The target is a thermonuclease family protein from Paracoccaceae.

Target sequence: MARAEEAPILEARVSKVLDGDTFTLSGESRRIRVWGLDAPEWNHQGGSTATSALRNLISGKHLHCAVLDADRYGRLVAQCLLPNGRDIAAEMIRSGTATEYCRYSGGYYGTC

Starting antibody Fv, numbered sequentially along each chain (H: marks heavy-chain residues, L: light-chain residues, and target residues have no prefix): VH: QVQLVQSGAEVKKPGASVKVSCKASGYLFIFGFMHWVRQAPGQGLEWIGKIYPGDGETHFNQKFEDRATLTVDRSTSTVYMELSSLRSEDTAVYYCAKDLVGVLRYWGQGTTVTVSS VL: DIQMTQSPSSLSASVGDRVTITCRTSGNIYSALAWYQQKPGKAPKLLIYNAKKLRDAVPSRFSGSGSGTDYTLTISSLQPEDFATYYCQHYYKRSGTFGGGTKVEIK

Predicted complex (target, then binder):
């Protein structure tokens, strides 16, 4: 019987927000990159706004993250949910502080 | 292990309704959408629609929008697909499938629905 | 709704042949496209997602290409286990539309 590959689920509290699409979880040494989200780097135009928005959204919260990939920098690329089940990428896109990464998401969030 | 387990086969008369269940095991239930896809004998795959268990958001193939209803019971990790006003051409195997960011990675075993007079 | 046209609807091929199957869409789907293999009596099996990315454990003779509205699945050297029906599916804007399928039969 062929076993379907299961995405690892990380469940932990946010420890640090690094920029508008990257953060860390308690107990996980690898950085988490939010799947499908494109945010300016912290030191570029719009970066501090995106970083602050992500921090306000997730800081101190317990998240569930489905790990979808790992990038060449060793980050875990994941879809992460707030305690209420809302997708953090969707919230960041809806608020206008970050944009959908259409080349990677394939238009999943509907803003391409 | 992640599994999607569907309810058993159904035989219905034209004009009736059918309700098929799909129970997810593991942590998969809270991520992505649950999709419903059917396949009539000798035919291709036909997407019916999908529901997000987190908030009940639904999207449908326009062909089914008037007859299909998708619901969620979070306490049992189960999604239901109900198809009303059945016709003989609704005879098919009905699959649930769970996406992860749109991609259908996990499939149920299928439920045969037969509509005959 | 974005329409999908998959071609051919069927083909006959021999072991070792190169097989090409195409999907065209009525509008841009931004590479939100997957390819599935289905054998009789079984649920479909994911092969390729995001137009080009092979799922783990899928043999490298399978490849995906294309962008925009034109997408292709290629089997570089057909094997006996590859005789099956193949489907494309787009998931752009949370849609799940399938192509009509391509039955690959032994010649």
């Amino acid at each position: 019987m062929a076993r379907a590959e299961e995405a690892p689920i990380l469940e932990a509290r946010v420890s640090k927000v690094l920029d508008g699409d990257t953060f860390t979880l308690s107990g996980e040494s690898r950085r988490i990159r939010v799947w499908g989200l494109d945010a300016p780097e912290w030191n570029h135009q719009g970066g501090s706004t995106a970083t602050s928005a992500l921090r306000n959204l997730i800081s101190g919260k317990h998240l569930h993250c489905a790990v979808l990939d790992a990038d060449r920098y060793g980050r875990l690329v994941a879809q992460c949910l707030l305690p209420n089940g809302r997708d953090i990428a969707a919230e960041m896109i809806r608020s206008g502080t970050a944009t959908e990464y259409c080349r990677y998401s394939g238009g999943y969030y509907g803003t391409c | 292990q992640v599994q999607l387990v569907q309810s058993g086969a159904e035989v219905k008369k034209p004009g009736a309704s059918v309700k098929v269940s799909c129970k997810a095991s593991g942590y998969l239930f809270i991520f992505g959408f649950m999709h419903w896809v059917r396949q009539a004998p000798g035919q291709g795959l036909e997407w019916i629609g999908k529901i997000y268990p987190g908030d009940g958001e639904t999207h449908f193939n326009q062909k089914f929008e008037d007859r299909a209803t998708l619901t969620v019971d979070r306490s049992t990790s189960t999604v239901y697909m109900e198809l009303s006003s059945l016709r003989s051409e609704d005879t098919a195997v009905y699959y649930c499938a769970k996406d992860l960011v749109g991609v259908l990675r996990y499939w149920g075993q299928g439920t045969t629905v037969t509509v005959s007079s | 709704d974005i329409q999908m046209t998959q071609s051919p609807s069927s083909l006959s091929a021999s072991v070792g042949d190169r097989v090409t199957i195409t999907c065209r869409t009525s509008g841009n789907i931004y590479s939100a496209l997957a390819w599935y293999q289905q054998k009789p009596g079984k649920a479909p099996k994911l092969l390729i997602y995001n137009a080009k990315k092979l799922r783990d454990a899928v043999p490298s003779r399978f490849s995906g290409s294309g962008s925009g509205t034109d997408y292709t699945l290629t089997i570089s050297s057909l094997q006996p286990e590859d005789f099956a029906t193949y489907y494309c599916q787009h998931y752009y804007k949370r849609s799940g539309t399938f192509g009509g399928g391509t039955k690959v039969e032994i010649k």

Every structure and binding outcome described here is a computational prediction, not a measurement.

The first round makes the swap H:G32N, and this form of the binder is predicted to grip the target far less tightly than the starting design, which remains the baseline. The glycine, in CDR-H1, only grazes Q79. With asparagine there is no reliable model of the complex, so no new contacts can be read. The loop may need glycine's small size or backbone freedom.

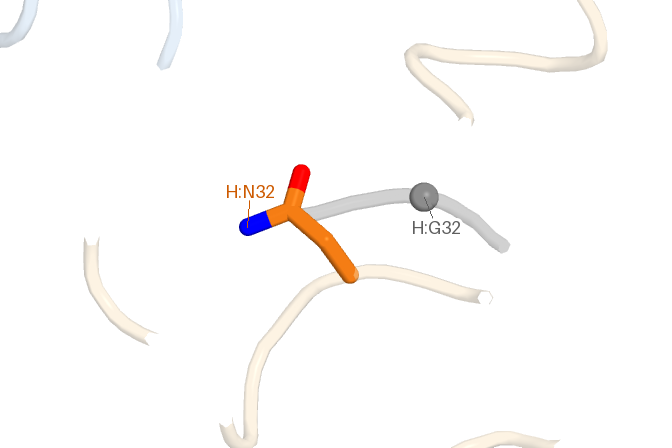
The H:G32N site, with no target residue near enough to draw; close-ups show the old side chain in gray, the new in orange and target residues in blue. Only one of the repeated predictions is pictured each time, with dashes for its possible hydrogen bonds; the text follows the consensus of the predictions, so the two can differ.

Round two tests H:F31Y, and the predicted verdict is detrimental. This CDR-H1 phenylalanine lies against target strand residues I9, H64, C65, A66, Q79 and L81. Tyrosine keeps those contacts and adds hydrogen bonds to the backbone of H64 and C65, yet is not retained. Burying a hydroxyl in this largely nonpolar patch may cost more than the bonds repay.

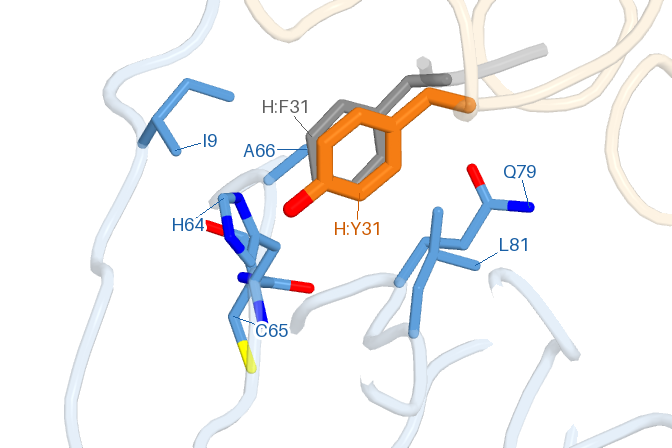
H:F31Y with target I9, H64, C65, A66, Q79 and L81.

In round three, H:F33L meets the baseline, and the variant is expected to bind more weakly. The CDR-H1 phenylalanine rests on Y108 in a target loop, which leucine hardly reaches. Elsewhere H:L28 gains contact with target H64, while the salt bridge from L:K53 to D69 disappears. An aromatic face probably suits Y108 better, though the lost bridge may contribute. Phenylalanine stays.

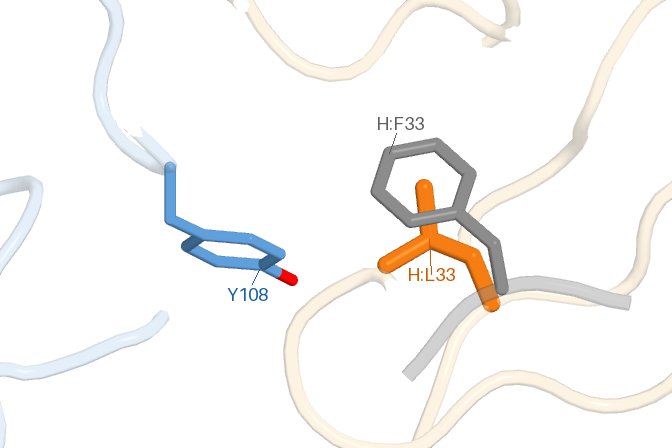
H:F33L beside target Y108.

Carrying H:L100V in round four, the binder is essentially unchanged in predicted binding. The shorter CDR-H3 side chain gives up most of its contact with target L68, and H:V2 and H:Y106 come away from E6, while L:R94 picks up G110. Either these changes offset one another or the lost packing is worth little. The baseline keeps leucine.

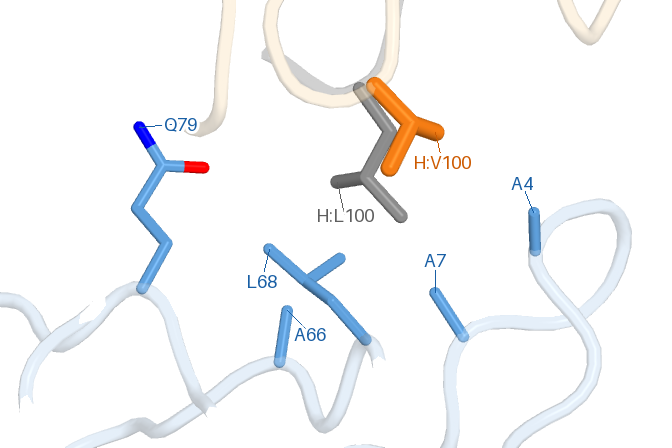
H:L100V with target A4, A7, A66, L68 and Q79.

The H:D55T form of round five is modelled to hold the target about as tightly as the baseline, and is set aside. Neither residue at this CDR-H2 position makes lasting contact with the target. The hydrogen bond from H:Y52 to the G85 backbone is lost without evident penalty, which suggests that it is dispensable.

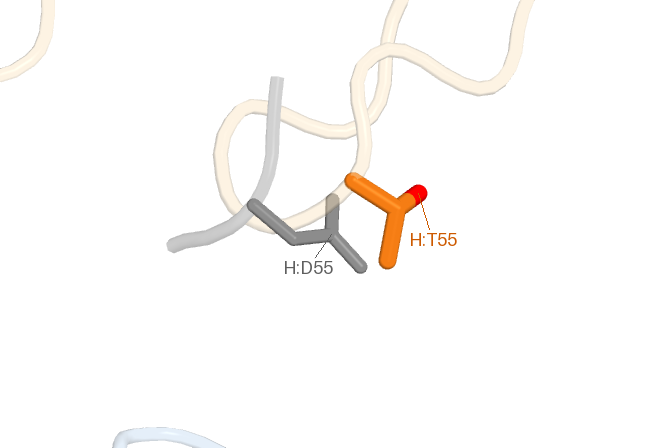
The H:D55T site, with no target residue near enough to draw.

Round six assesses H:V101A, and the computed verdict is beneficial. Valine at this CDR-H3 position presses against target W35, L68 and Q79. Alanine still touches W35 and L68, and its backbone now hydrogen-bonds to Q79. In addition, H:D99 gains a hydrogen bond to Y108 and L:R94 settles against G110. Removing two methyl groups seems to let the loop seat where its polar groups find partners. This variant becomes the baseline.

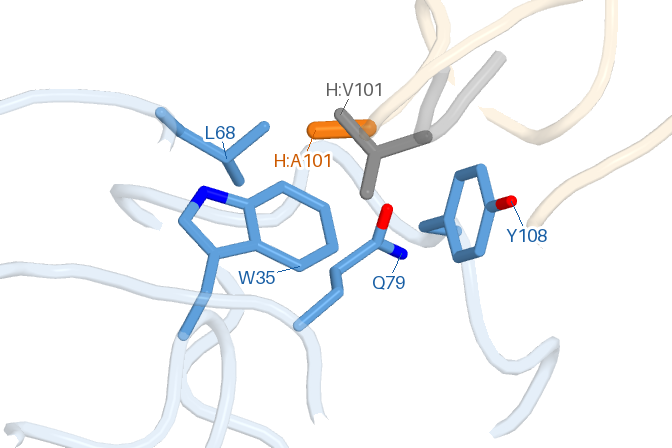
H:V101A among target W35, L68, Q79 and Y108.

Round seven sets H:G54N/H:D55N/L:R55K against the new baseline, and the variant is predicted to bind more tightly. In CDR-H2, H:N54 hydrogen-bonds to the G85 backbone, where glycine had no stable contact, and position 55 remains out of touch with the target. In CDR-L2, lysine gives up the arginine's hydrogen bond to the E5 backbone, and elsewhere L:R94 loses its packing on Y109. The bond to G85 is a possible contributor, but the swaps arrive together and none can be credited alone. All three are carried forward.

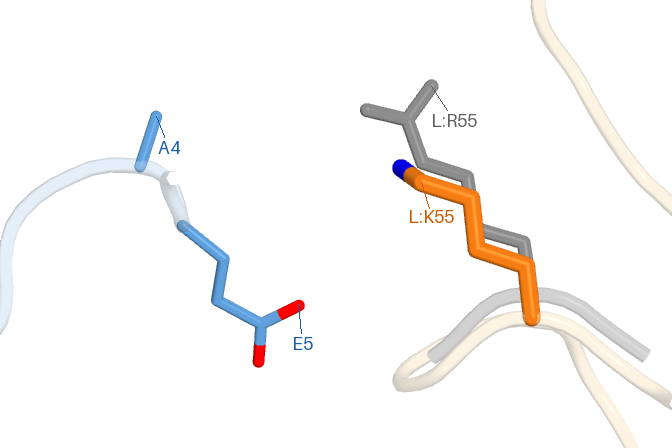
L:R55K, one of this round's swaps, with target A4 and E5.

With H:Y52N in round eight, the binder's expected affinity is about that of the baseline. The CDR-H2 tyrosine by now only brushes D87, and asparagine makes no persistent contact. The ring appears to add little at this edge of the interface, but with nothing gained the swap is dropped.

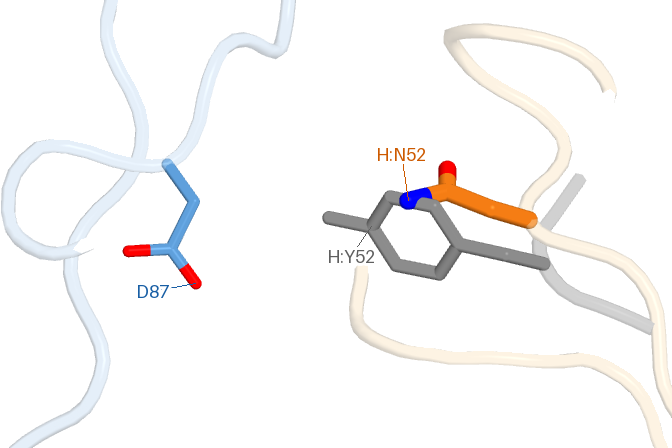
H:Y52N near target D87.

The H:Y52Q form, in round nine, is predicted to grip about as tightly as the baseline. Glutamine is longer than asparagine but also finds no steady partner. New packing of H:N54 on G85 and of L:R94 on Y108 brings no net benefit. The position tolerates both amides, and tyrosine remains.

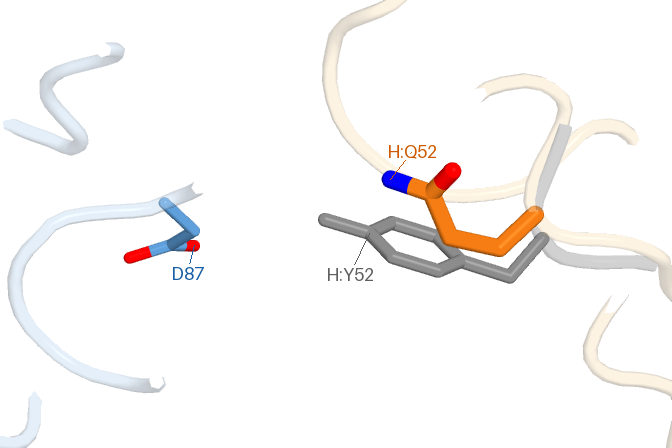
H:Y52Q near target D87.

Round ten examines L:Y91F, and the modelled verdict is inconsequential. Both rings at this CDR-L3 position merely skim G106, so the hydroxyl seems to do little for recognition. L:Y30 gains contact with R103 in a target helix, without a discernible effect, and the baseline stands.

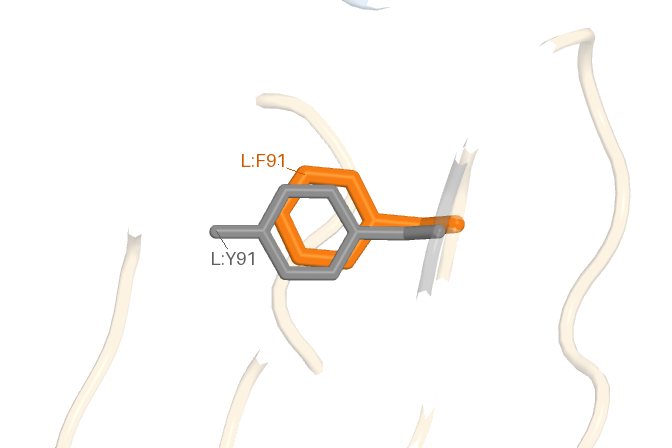
The L:Y91F site, with no target residue near enough to draw.

Round eleven compares the reversal H:A101V with the baseline, and the variant is computed to bind more weakly. Valine again packs against target W35, L68 and Q79, and H:F31 regains Q79. However, the backbone hydrogen bond to Q79 goes, along with the bond from H:D99 to Y108 and the contact of H:L100 with A66. Both hydrogen bonds thus follow alanine in two different backgrounds, supporting the idea that a branched side chain hinders the seating of CDR-H3. Alanine is kept.

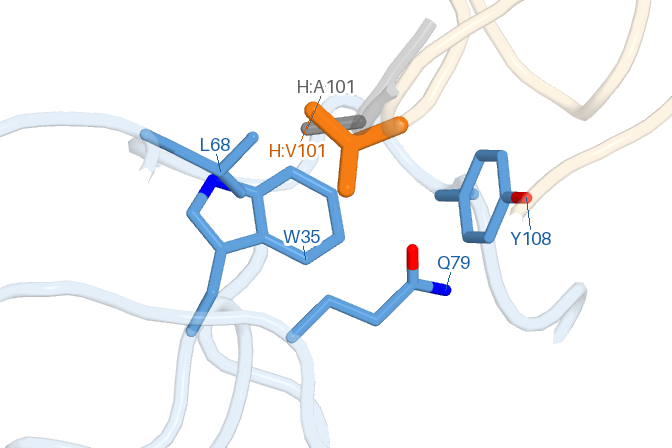
H:A101V among target W35, L68, Q79 and Y108.

Bearing L:D56Y in round twelve, the binder is effectively unchanged in predicted binding. The CDR-L2 aspartate makes only glancing contact with E5, whereas tyrosine lies against A4. Removing a negative charge near a glutamate might seem helpful, but this stretch near the start of the target chain apparently offers little reward. The swap is not adopted.

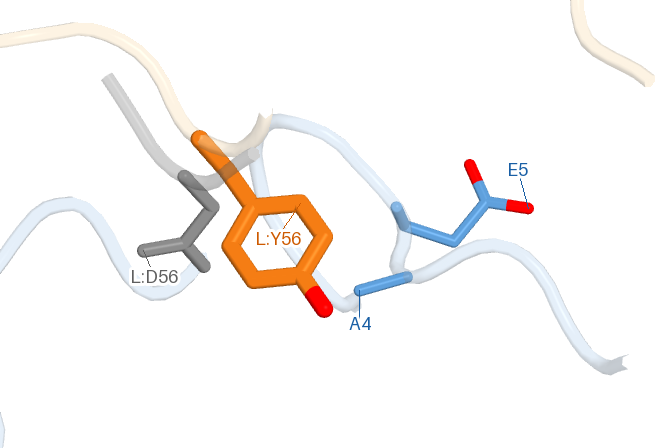
L:D56Y beside target A4 and E5.

Round thirteen's H:G102M form is expected to hold the target far less tightly than the baseline. The CDR-H3 glycine scarcely touches Y108. Methionine does pack against it, while H:N54 loses its hydrogen bond to G85. These contacts alone do not explain so large a drop. A long side chain may crowd the target loop, or CDR-H3 may need a backbone shape that glycine adopts easily. Glycine stays.

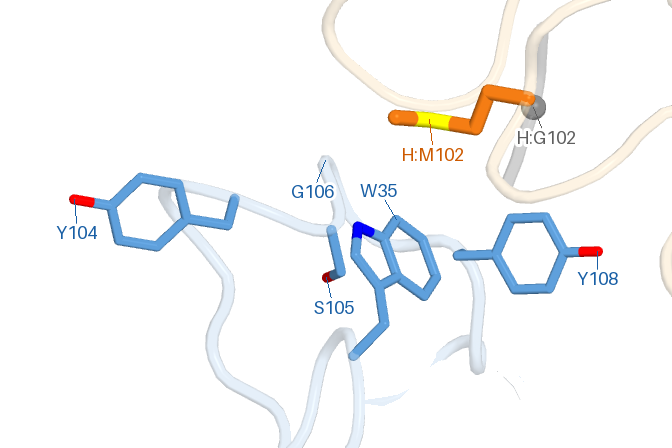
H:G102M with target W35, Y104, S105, G106 and Y108.

Round fourteen tries H:N54H, and the predicted effect is negligible. Histidine trades the asparagine's hydrogen bond to the G85 backbone for packing against G85 and R86. This target loop seems to accept either kind of contact, so the bond itself is not essential. The baseline retains asparagine.

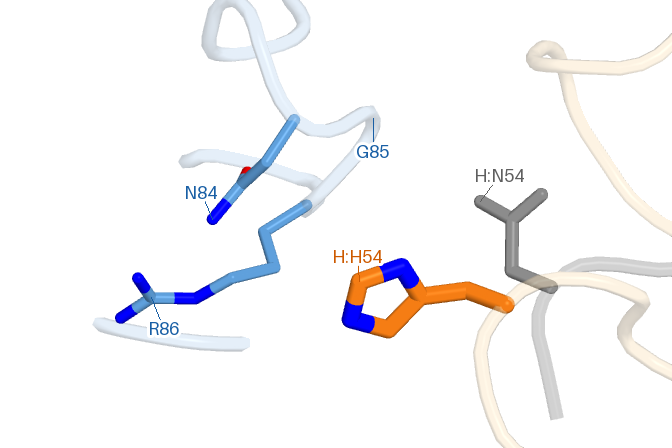
H:N54H beside target N84, G85 and R86.

In round fifteen, H:Y106F and the baseline are modelled to bind about equally. The tyrosine at the end of CDR-H3 hydrogen-bonds to the A7 backbone, while phenylalanine, lacking the hydroxyl, just brushes E6. A bond at the rim may gain little over bonding to water, which would explain why its loss goes unnoticed. Tyrosine is left in place.

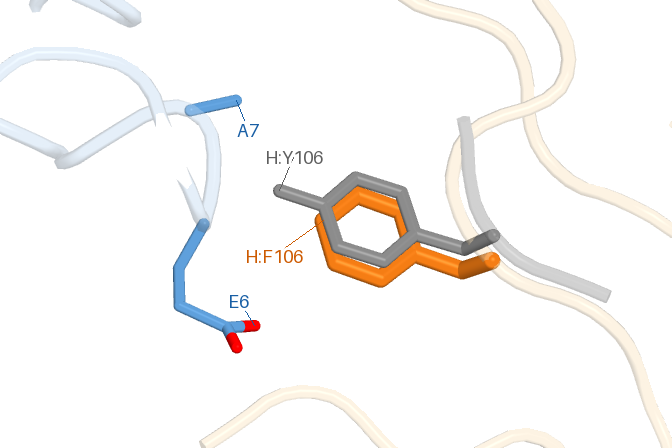
H:Y106F beside target E6 and A7.

Carrying H:L100F/L:K53N/L:K93S in round sixteen, the binder is impaired in predicted binding relative to the baseline. H:F100 keeps the leucine's contacts with target A66 and L68 and adds A7. In CDR-L2, L:N53 loses the lysine's salt bridge and nearly all its packing with D69. In CDR-L3, L:S93 preserves the hydrogen bond to G106, which runs between backbones and needs no particular side chain. The lost charge pair is a plausible cause, although crowding by phenylalanine or an effect of serine cannot be excluded. None of these swaps is kept.

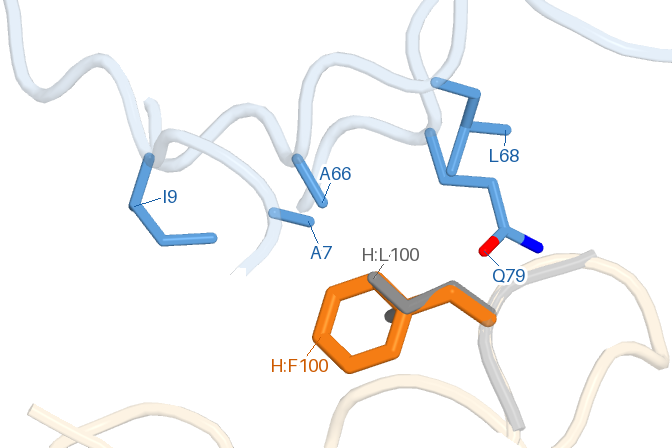
H:L100F, one of this round's swaps, with target A7, I9, A66, L68 and Q79.

The best design is the baseline established in round seven, which carries H:G54N/H:D55N/H:V101A/L:R55K. It is predicted to bind far better than the starting antibody, and its interface is modelled with confidence.

Final design: VH: QVQLVQSGAEVKKPGASVKVSCKASGYLFIFGFMHWVRQAPGQGLEWIGKIYPNNGETHFNQKFEDRATLTVDRSTSTVYMELSSLRSEDTAVYYCAKDLAGVLRYWGQGTTVTVSS VL: DIQMTQSPSSLSASVGDRVTITCRTSGNIYSALAWYQQKPGKAPKLLIYNAKKLKDAVPSRFSGSGSGTDYTLTISSLQPEDFATYYCQHYYKRSGTFGGGTKVEIK

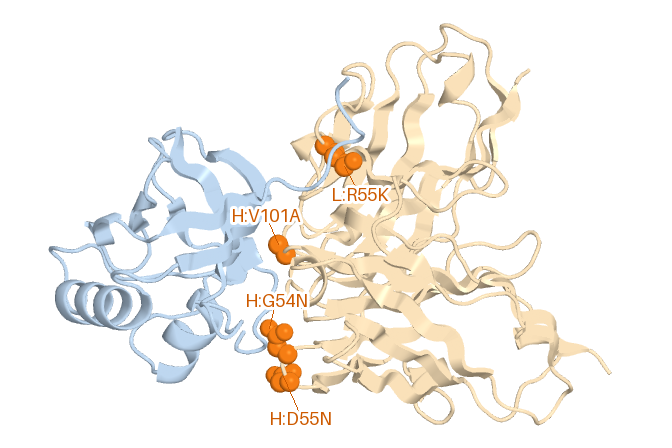
The whole final complex, with the target in pale blue, the binder in pale orange and the side chains that differ from the start as orange spheres.

The predictions favor a binder that covers the target's strands with nonpolar side chains and approaches the Y108 loop with a compact CDR-H3. On the strands, H:F31 lies against target I9, H64, C65, A66 and L81, flanked by H:Y27 and H:I30, and does better without a hydroxyl. H:L100 covers target A66 and L68, though valine serves about as well. H:101 is better as alanine than as valine, touching W35 and L68 while its backbone bonds to Q79. Y108 is best met by an aromatic ring at H:33, accompanied by a hydrogen bond from H:D99, while L:Y92, L:K93 and L:R94 hold the same loop, largely through its backbone. A positive charge at L:53 opposite D69 looks worth keeping, although it is never changed alone.

The swaps most to be avoided are those that replace the glycines at H:32 and H:102, where the larger residues tried bring the steepest predicted losses. H:52, H:54, H:55, H:106, L:56 and L:91 tolerate the single swaps made there but gain nothing from them. Against this target, the models favor a close fit at the center of the interface over extra bulk there or extra contacts at the rim.